A nanobody against a Sphaerisporangium anti-anti-sigma regulatory factor

The starting design is a 119-residue nanobody that lies across two helical stretches of its target, an anti-anti-sigma regulatory factor from Sphaerisporangium. All structures and binding changes here are computed, not measured in the lab.

Target sequence: MTSMVVSSRFVVIGLRGHLGPSTYSALKERLAWALALMLPPRIIVDVSELASARTEGVTVLRNGTDHARAAGGLLLVCGNAAVLGSAEEGGPLDVRSTMGEAIREIALHGGDQGSGQPSG

Starting design: QVQLVESGGGLVQAGGSLRLSCGASGTISPITVMGWYRQASGKQRELVASINRYRDTYYADSVKGRFTISRDNAKNTVYLQMNSLKPEDTAVYYCKAIGARGLDFLHYWGQGTQVTVSS

The predicted pose of the binder on its target:
Amino acid sequence: MTSMVVSSRFVVIGLRGHLGPSTYSALKERLAWALALMLPPRIIVDVSELASARTEGVTVLRNGTDHARAAGGLLLVCGNAAVLGSAEEGGPLDVRSTMGEAIREIALHGGDQGSGQPSG
Amino acid sequence: QVQLVESGGGLVQAGGSLRLSCGASGTISPITVMGWYRQASGKQRELVASINRYRDTYYADSVKGRFTISRDNAKNTVYLQMNSLKPEDTAVYYCKAIGARGLDFLHYWGQGTQVTVSS
Repeated sequence: MTSMVVSSRFVVIGLRGHLGPSTYSALKERLAWALALMLPPRIIVDVSELASARTEGVTVLRNGTDHARAAGGLLLVCGNAAVLGSAEEGGPLDVRSTMGEAIREIALHGGDQGSGQPSG
Repeated sequence: QVQLVESGGGLVQAGGSLRLSCGASGTISPITVMGWYRQASGKQRELVASINRYRDTYYADSVKGRFTISRDNAKNTVYLQMNSLKPEDTAVYYCKAIGARGLDFLHYWGQGTQVTVSS
């Protein structure tokens, strides 16, 4: 089961239960929208209520992370990252312990579109 | 391969209206999101509006109440009705689409259309 919350500064996608063949289509659609909702993308995927995940679902998350990074943004995973396992060696997922930590980091990397600098 | 073609840009007086169109052509993959971005001279490209295939929409705060996005899923076409235009809306407007292929994403950008709002 997936949920999605959109703000002016970031998008939160919540994952609950099992991430597998019957649910990864919804995840793909939500990530595609999240990747388009702001530039650069600023996405948080909350896995704190996720019980299990199949490799394809983790691959979708990894690909979403790569696309966000390529667009100059980021995708952060927060919550119970152990449920995702090690989908790939040295995995590209950016994991944080809590939603608050993820929000803070996104705020630090986000700048004003049009005039802000992403770093100092 | 999908190509995005924008039309409808131009010069308009402040307070006026324009309607942008963007058609997707070529080999169709499932296009899940379409939208409009703009880039003013010397600034970074920013979101204006986006719409998913279920017609859920999202607008930048700066255009809410003035701009309306819509889509025709059968034609893979997205529209942007821009009303009450202001000089600060002057920019190149780019169409964007994101499709899903297998476990990955495909990104498409149009070439852009100039919108100029004179005071």

Numbering runs sequentially along each chain, not by an antibody scheme. The binder's CDR1 and CDR2 face the target helix bearing E29, W33 and A36, and its framework reaches the adjoining loop at target M38 and L39. CDR3 spans that helix and another, which bears target V60, N63 and H67. Each trial makes replacements in the best binder so far, called the template, and is compared with it.

Trial 1 makes N52Y and D104I. N52 rests against target W33, while D104 touches target N63 and hydrogen bonds to H67. The pair is predicted to be strongly unfavorable for binding. The variant has no reliable placement on the target. Isoleucine cannot make the aspartate's hydrogen bond and tyrosine may crowd the tryptophan, but the two effects cannot be separated.

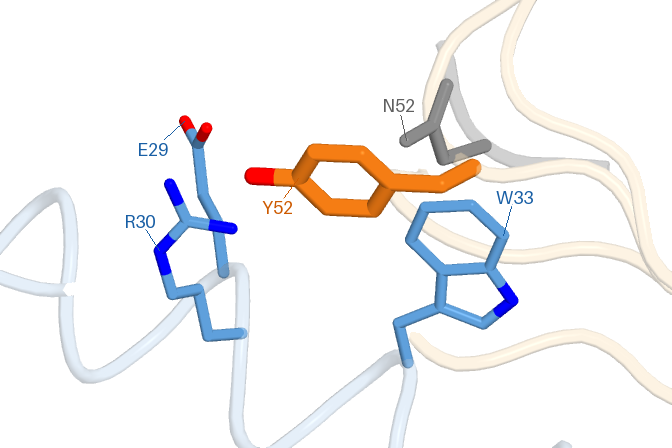
N52Y overlaid on the earlier pose near target E29, R30 and W33, with the old side chain gray, the new one orange and target residues blue. Dashes in these pictures mark polar contacts in a single prediction; the text counts only contacts that most of the models share.

Trial 2 makes V33I, Y58L, G102L and F105I. V33 touches target A32, W33 and A36, and Y58 touches target V6 and L37. The G102 backbone hydrogen bonds to target K28, and F105 sits between the helices, among target K28, L31, A32, L35, N63, G64 and H67. Scoring this set suggests much poorer binding. No dependable pose emerges. Losing the broad phenyl ring is a plausible cause, though any of the four could contribute.

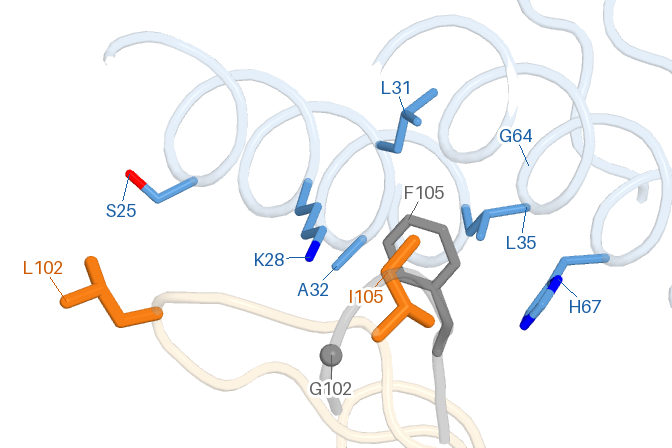
F105I and G102L among target K28, L31, L35 and H67.

Trial 3 makes D104G alone, removing the side chain that meets target N63 and H67. According to the prediction, this variant binds far worse than the template. Glycine only grazes N63, and the hydrogen bond to H67 is gone. The aspartate probably matters for that bond, and perhaps for steadying CDR3.

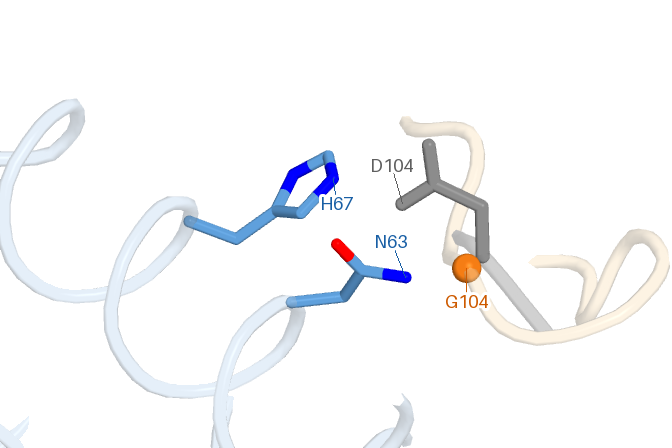
D104G beside target N63 and H67.

Trial 4 combines Y54R with D104E. Y54 leans on target E29 and hydrogen bonds to it, and D104 meets target N63 and H67. The combination is computed to be strongly unfavorable for binding. E104 keeps both contacts, but R54 lands near target R30, and binder R53 loses its salt bridge to E29. Repulsion between the arginines is a likely explanation, although the longer acid is not cleared.

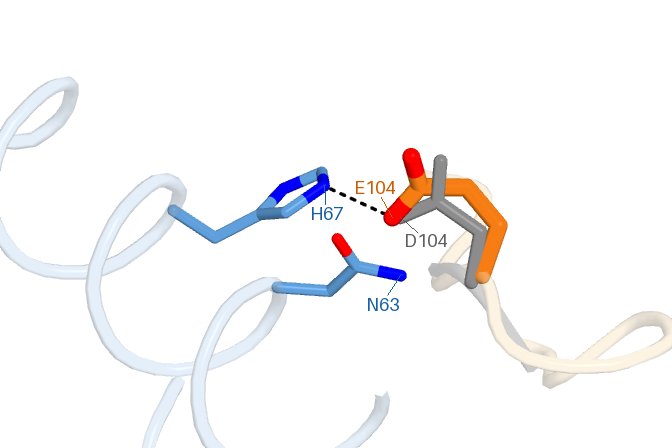
D104E beside target N63 and H67.

Trial 5 makes D56W and I98R. D56 lies against target W33, and I98 covers target A32, L35 and A36. Scoring the pair suggests much weaker binding. The complex cannot be placed with confidence. Arginine would bring a charge onto a nonpolar patch, and tryptophan adds considerable bulk, so either may be responsible.

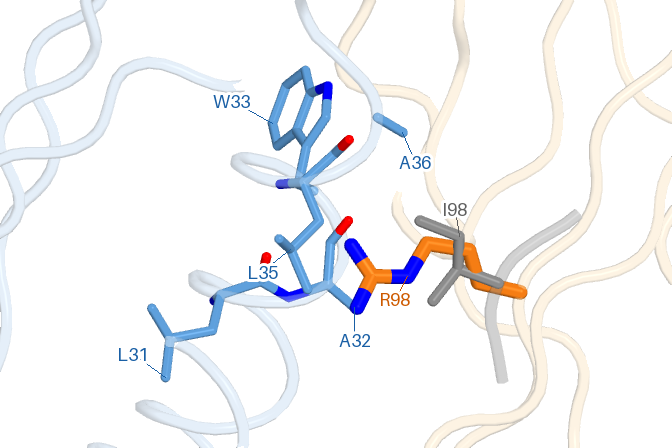
I98R overlaid on the earlier pose near target A32, L35 and A36.

Trial 6 pairs V33I, at the contact with target A32, W33 and A36, with D104E, at the contact with target N63 and H67. The prediction has this variant binding far worse than the template, and its pose is uncertain. Each replacement adds just one carbon, which hints that at least one site has little room to spare.

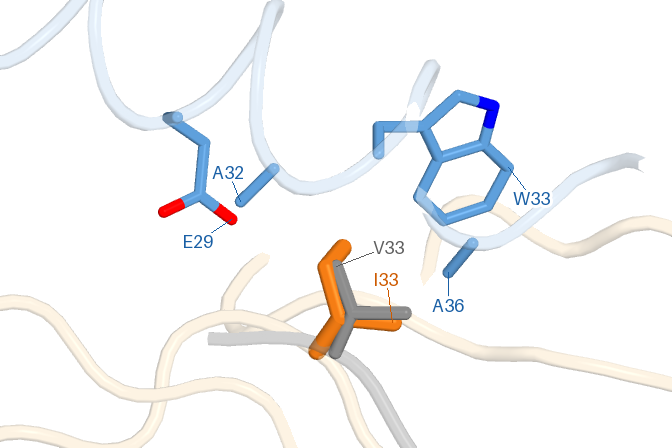
V33I near target E29, A32, W33 and A36.

Trial 7 makes S50E and G102N. S50 hydrogen bonds to target W33, and G102 to target K28 through its backbone. Together they are predicted to be very unfavorable for binding. No convincing pose results. Glutamate may be too large and charged for the serine's place, or the CDR3 turn may need glycine's flexibility.

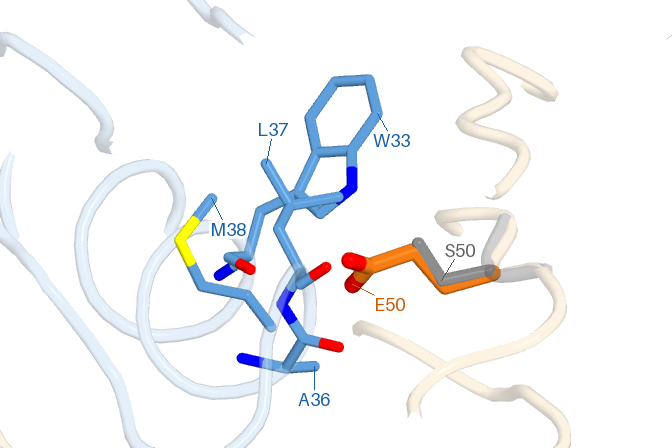
S50E overlaid on the earlier pose near target W33, A36, L37 and M38.

Trial 8 makes I98V and F105Y. I98 covers target A32, L35 and A36, and F105 fills the space between the helices. Scoring these replacements suggests poorer binding. Y105 retains the phenylalanine's contacts, whereas V98 reaches only A32. Reduced nonpolar coverage could explain the loss, as could a hydroxyl in greasy surroundings.

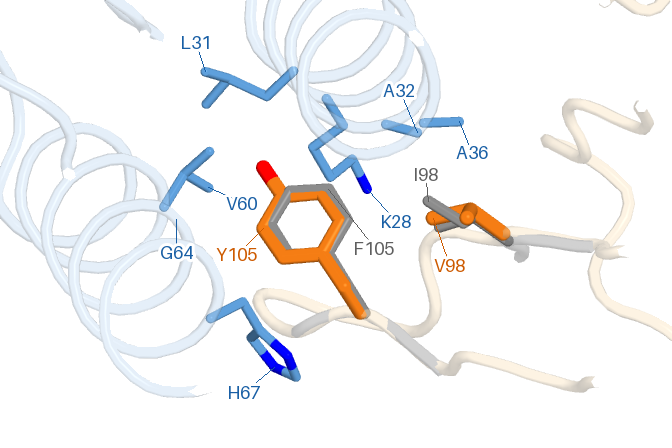
F105Y and I98V near target L31, A32, A36 and H67.

Trial 9 makes V33K, Y54S, Y58F and I98D. V33 and I98 share the surface around target A32 and A36, Y54 bonds to target E29, and Y58 touches target V6 and L37. According to the prediction, the variant binds far worse than the template. Its position on the target is unresolved. Putting two charges on a nonpolar helix face seems the likeliest problem, though neither is tested alone.

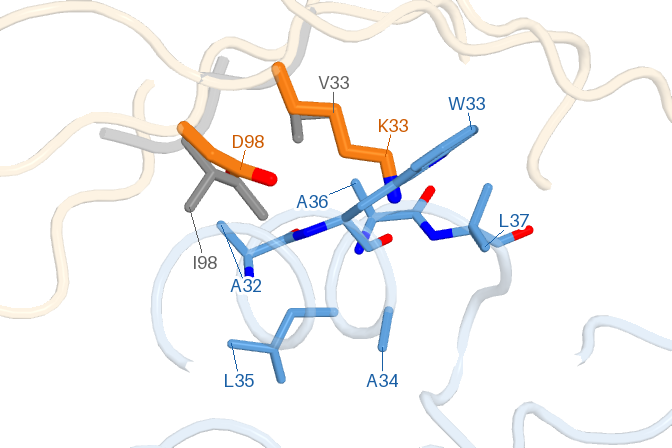
V33K and I98D overlaid on the earlier pose near target A32, W33, L35 and A36.

Trial 10 makes D56E, lengthening the acid that lies against target W33. The replacement is predicted to be favorable for binding, and the variant becomes the template. E56 only brushes W33, while binder Y58 gains contact with that ring. The longer side chain may let its neighbor settle against the tryptophan without giving up the negative charge.

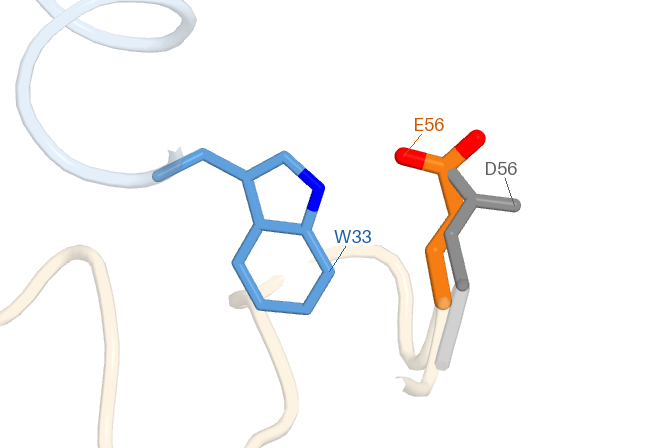
D56E beside target W33.

Trial 11 makes N52M, E56V, I98F and D104H. Binder N52 touches target W33 and binder E56 skims it, I98 covers target A32, L35 and A36, and D104 bonds to target H67. Scoring the set suggests much poorer binding. No trustworthy pose is found. Two acids disappear and a ring enters a site fitted by isoleucine, so several causes are possible.

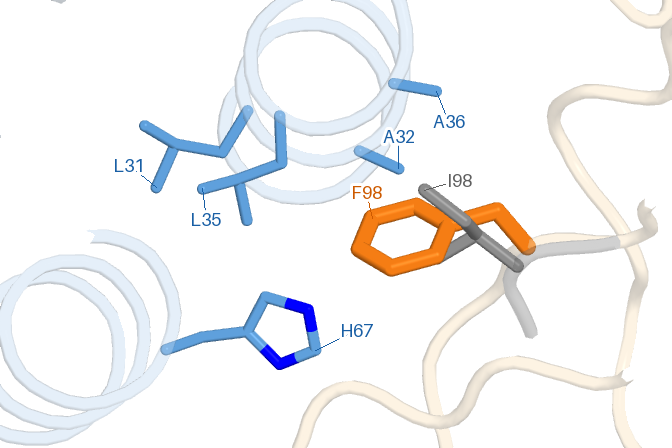
I98F near target A32, L35, A36 and H67.

Trial 12 makes T32N and Y58K. T32 touches target E29, and Y58 touches target V6, W33 and L37. By the prediction, this variant binds better than the template, and it takes over that role. N32 adds a hydrogen bond to E29, while K58 keeps W33 and L37, presumably through its hydrocarbon stem. Binder S50 gains a hydrogen bond to the target A36 backbone, and binder H107 loses contact with target L35. The new bonds may account for the gain, which cannot be assigned to either replacement.

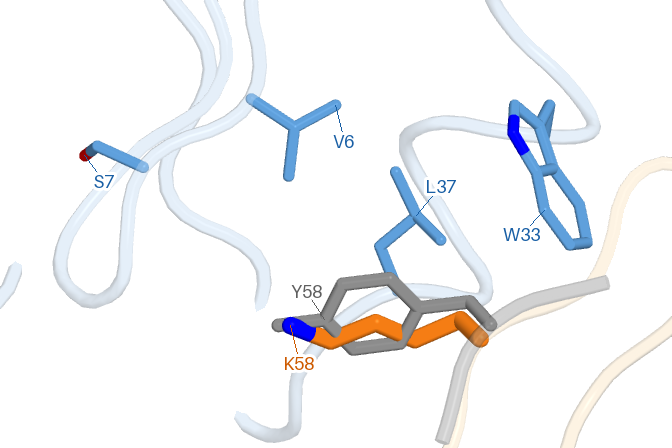
Y58K near target V6, S7, W33 and L37.

Trial 13 makes I28S, Y54D, G99L and L106Y. Only Y54 has a steady contact, against target E29. The set is computed to be favorable for binding, and all four pass into the template. None of the new residues touches the target consistently, so direct contacts do not explain the result. A change in loop shape is possible, as is a better charge match between D54 and the region around target R30.

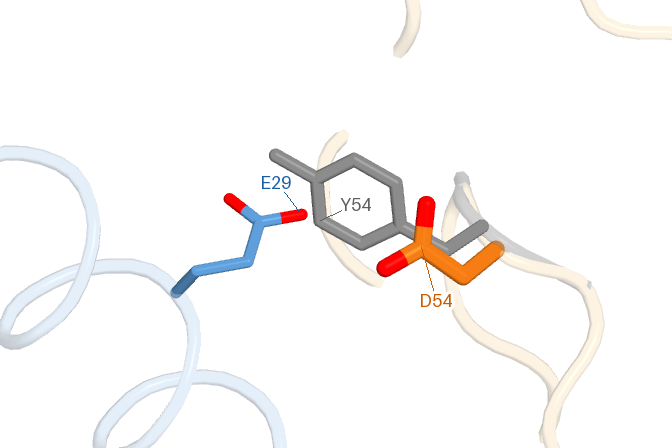
Y54D near target E29.

Trial 14 makes R53F and E56T. In the current template, R53 forms a salt bridge with target E29, while binder E56 forms one with target R30 and rests on W33. Scoring the pair suggests much weaker binding. The variant lacks a credible pose. Neither new residue can form a salt bridge, and losing both charge pairs probably unsettles CDR2.

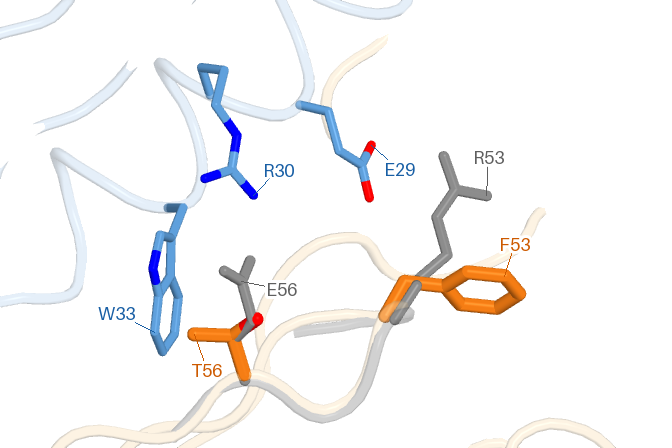
E56T and R53F overlaid on the earlier pose near target E29, R30 and W33.

Trial 15 makes I51P and D104R. I51 scarcely reaches target W33, and D104 meets target N63 and H67. According to the prediction, the variant binds worse than the template. R104 trades those contacts for a salt bridge with target E89. The P51 backbone hydrogen bonds to target W33, and binder Y37 to the target A36 backbone. However, binder S50 loses both W33 and A36, and binder E56 loses target R30. The new interactions apparently fail to repay those displaced.

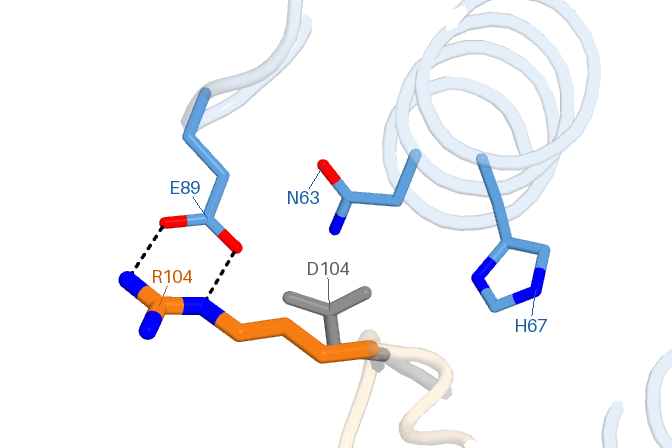
D104R with target N63, H67 and E89.

Trial 16 makes K58R, where lysine lies along target W33 and L37. The replacement is predicted to be roughly neutral for binding, so the template stays. Arginine keeps both contacts and adds a hydrogen bond to the L37 backbone. That bond may be too exposed to water to add much.

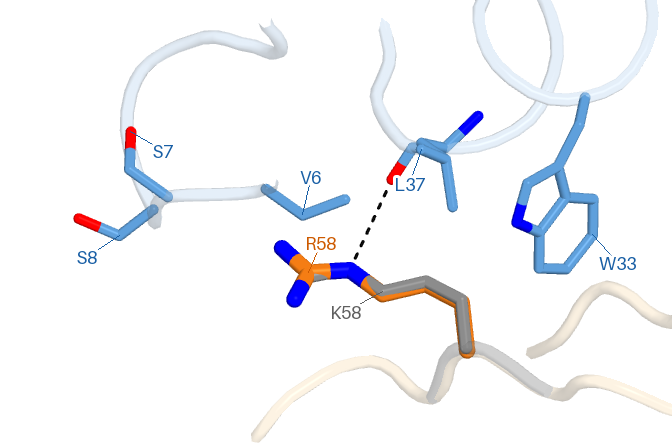
K58R near target V6, W33 and L37.

Trial 17 makes N32H, replacing the asparagine that hydrogen bonds to target E29. Scoring it suggests essentially unchanged binding, and N32 is kept. Histidine touches E29 without the bond. Either ring contact compensates, or that bond contributes less than trial 12 might imply.

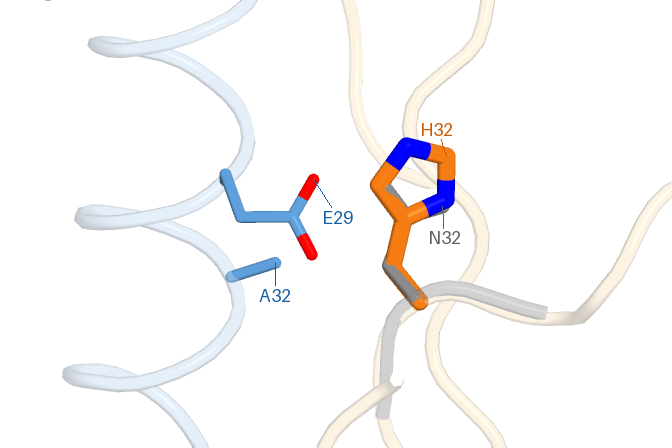
N32H near target E29 and A32.

Trial 18 makes K58I and L103Y. K58 touches target W33 and L37, while L103 touches target E56, T59 and V60 and bonds to N63 through its backbone. The prediction has the variant binding about as well as the template, which is retained. Both new residues preserve these contacts, and Y103 also reaches target Y24, but binder F105 loses target N63. Both sites seem tolerant, unless opposing effects cancel.

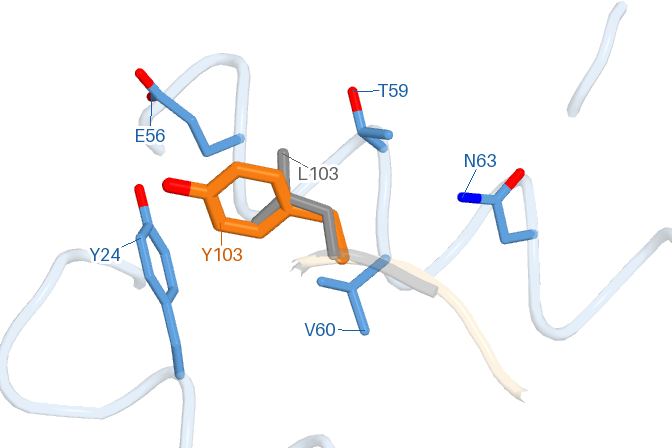
L103Y among target Y24, E56, T59, V60 and N63.

Trial 19 makes F105H. The phenylalanine is surrounded by target K28, L31, A32, L35, V60, N63, G64 and H67. The replacement is predicted to be strongly unfavorable for binding, and no reliable pose remains. A smaller, polar ring probably fills this largely nonpolar site poorly. Since it is the only change, the loss belongs to this position.

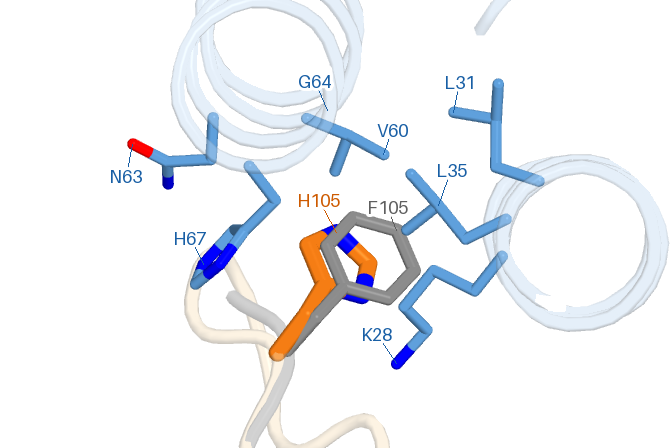
F105H overlaid on the earlier pose among target L31, L35, V60 and H67.

The best design overall is the template from trial 13, carrying I28S, T32N, Y54D, D56E, Y58K, G99L and L106Y. It is predicted to bind far better than the start, with a confidently modelled interface.

Final design: QVQLVESGGGLVQAGGSLRLSCGASGTSSPINVMGWYRQASGKQRELVASINRDRETKYADSVKGRFTISRDNAKNTVYLQMNSLKPEDTAVYYCKAILARGLDFYHYWGQGTQVTVSS

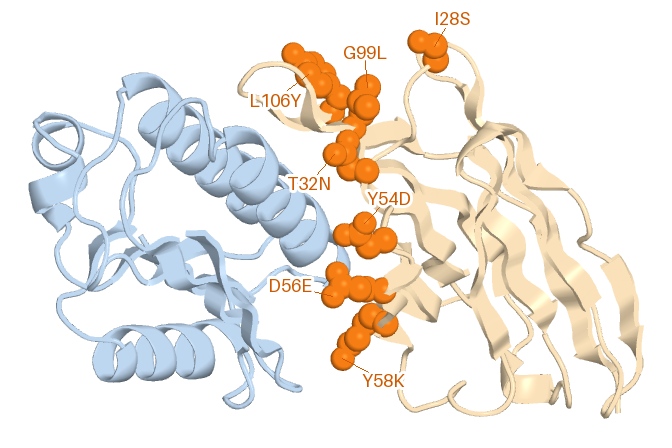
The final complex, with the target pale blue, the binder pale orange and side chains that differ from the start as orange spheres.

Against this target, the predictions favor a nonpolar center with matched polar groups around it. The clearest preferences are in the binder's CDR3: phenylalanine at 105, between the target helices, and aspartate at 104, bonding to target H67. Binder V33 and I98 cover the patch at target A32 and A36, while the small S50, N52 and G102 fit beside target W33 and K28. These five appear worth keeping, though they are changed only in combinations.

In CDR2, the predictions favor R53 opposite target E29 and glutamate at binder position 56, opposite target R30. Position 58 accepts lysine, arginine or isoleucine along target W33 and L37, and positions 32 and 103 also allow some variety. The computed results argue against charges on the nonpolar helix face, a positive residue at binder position 54 near target R30, a smaller or more polar residue at 105, and trading established contacts for a new salt bridge elsewhere.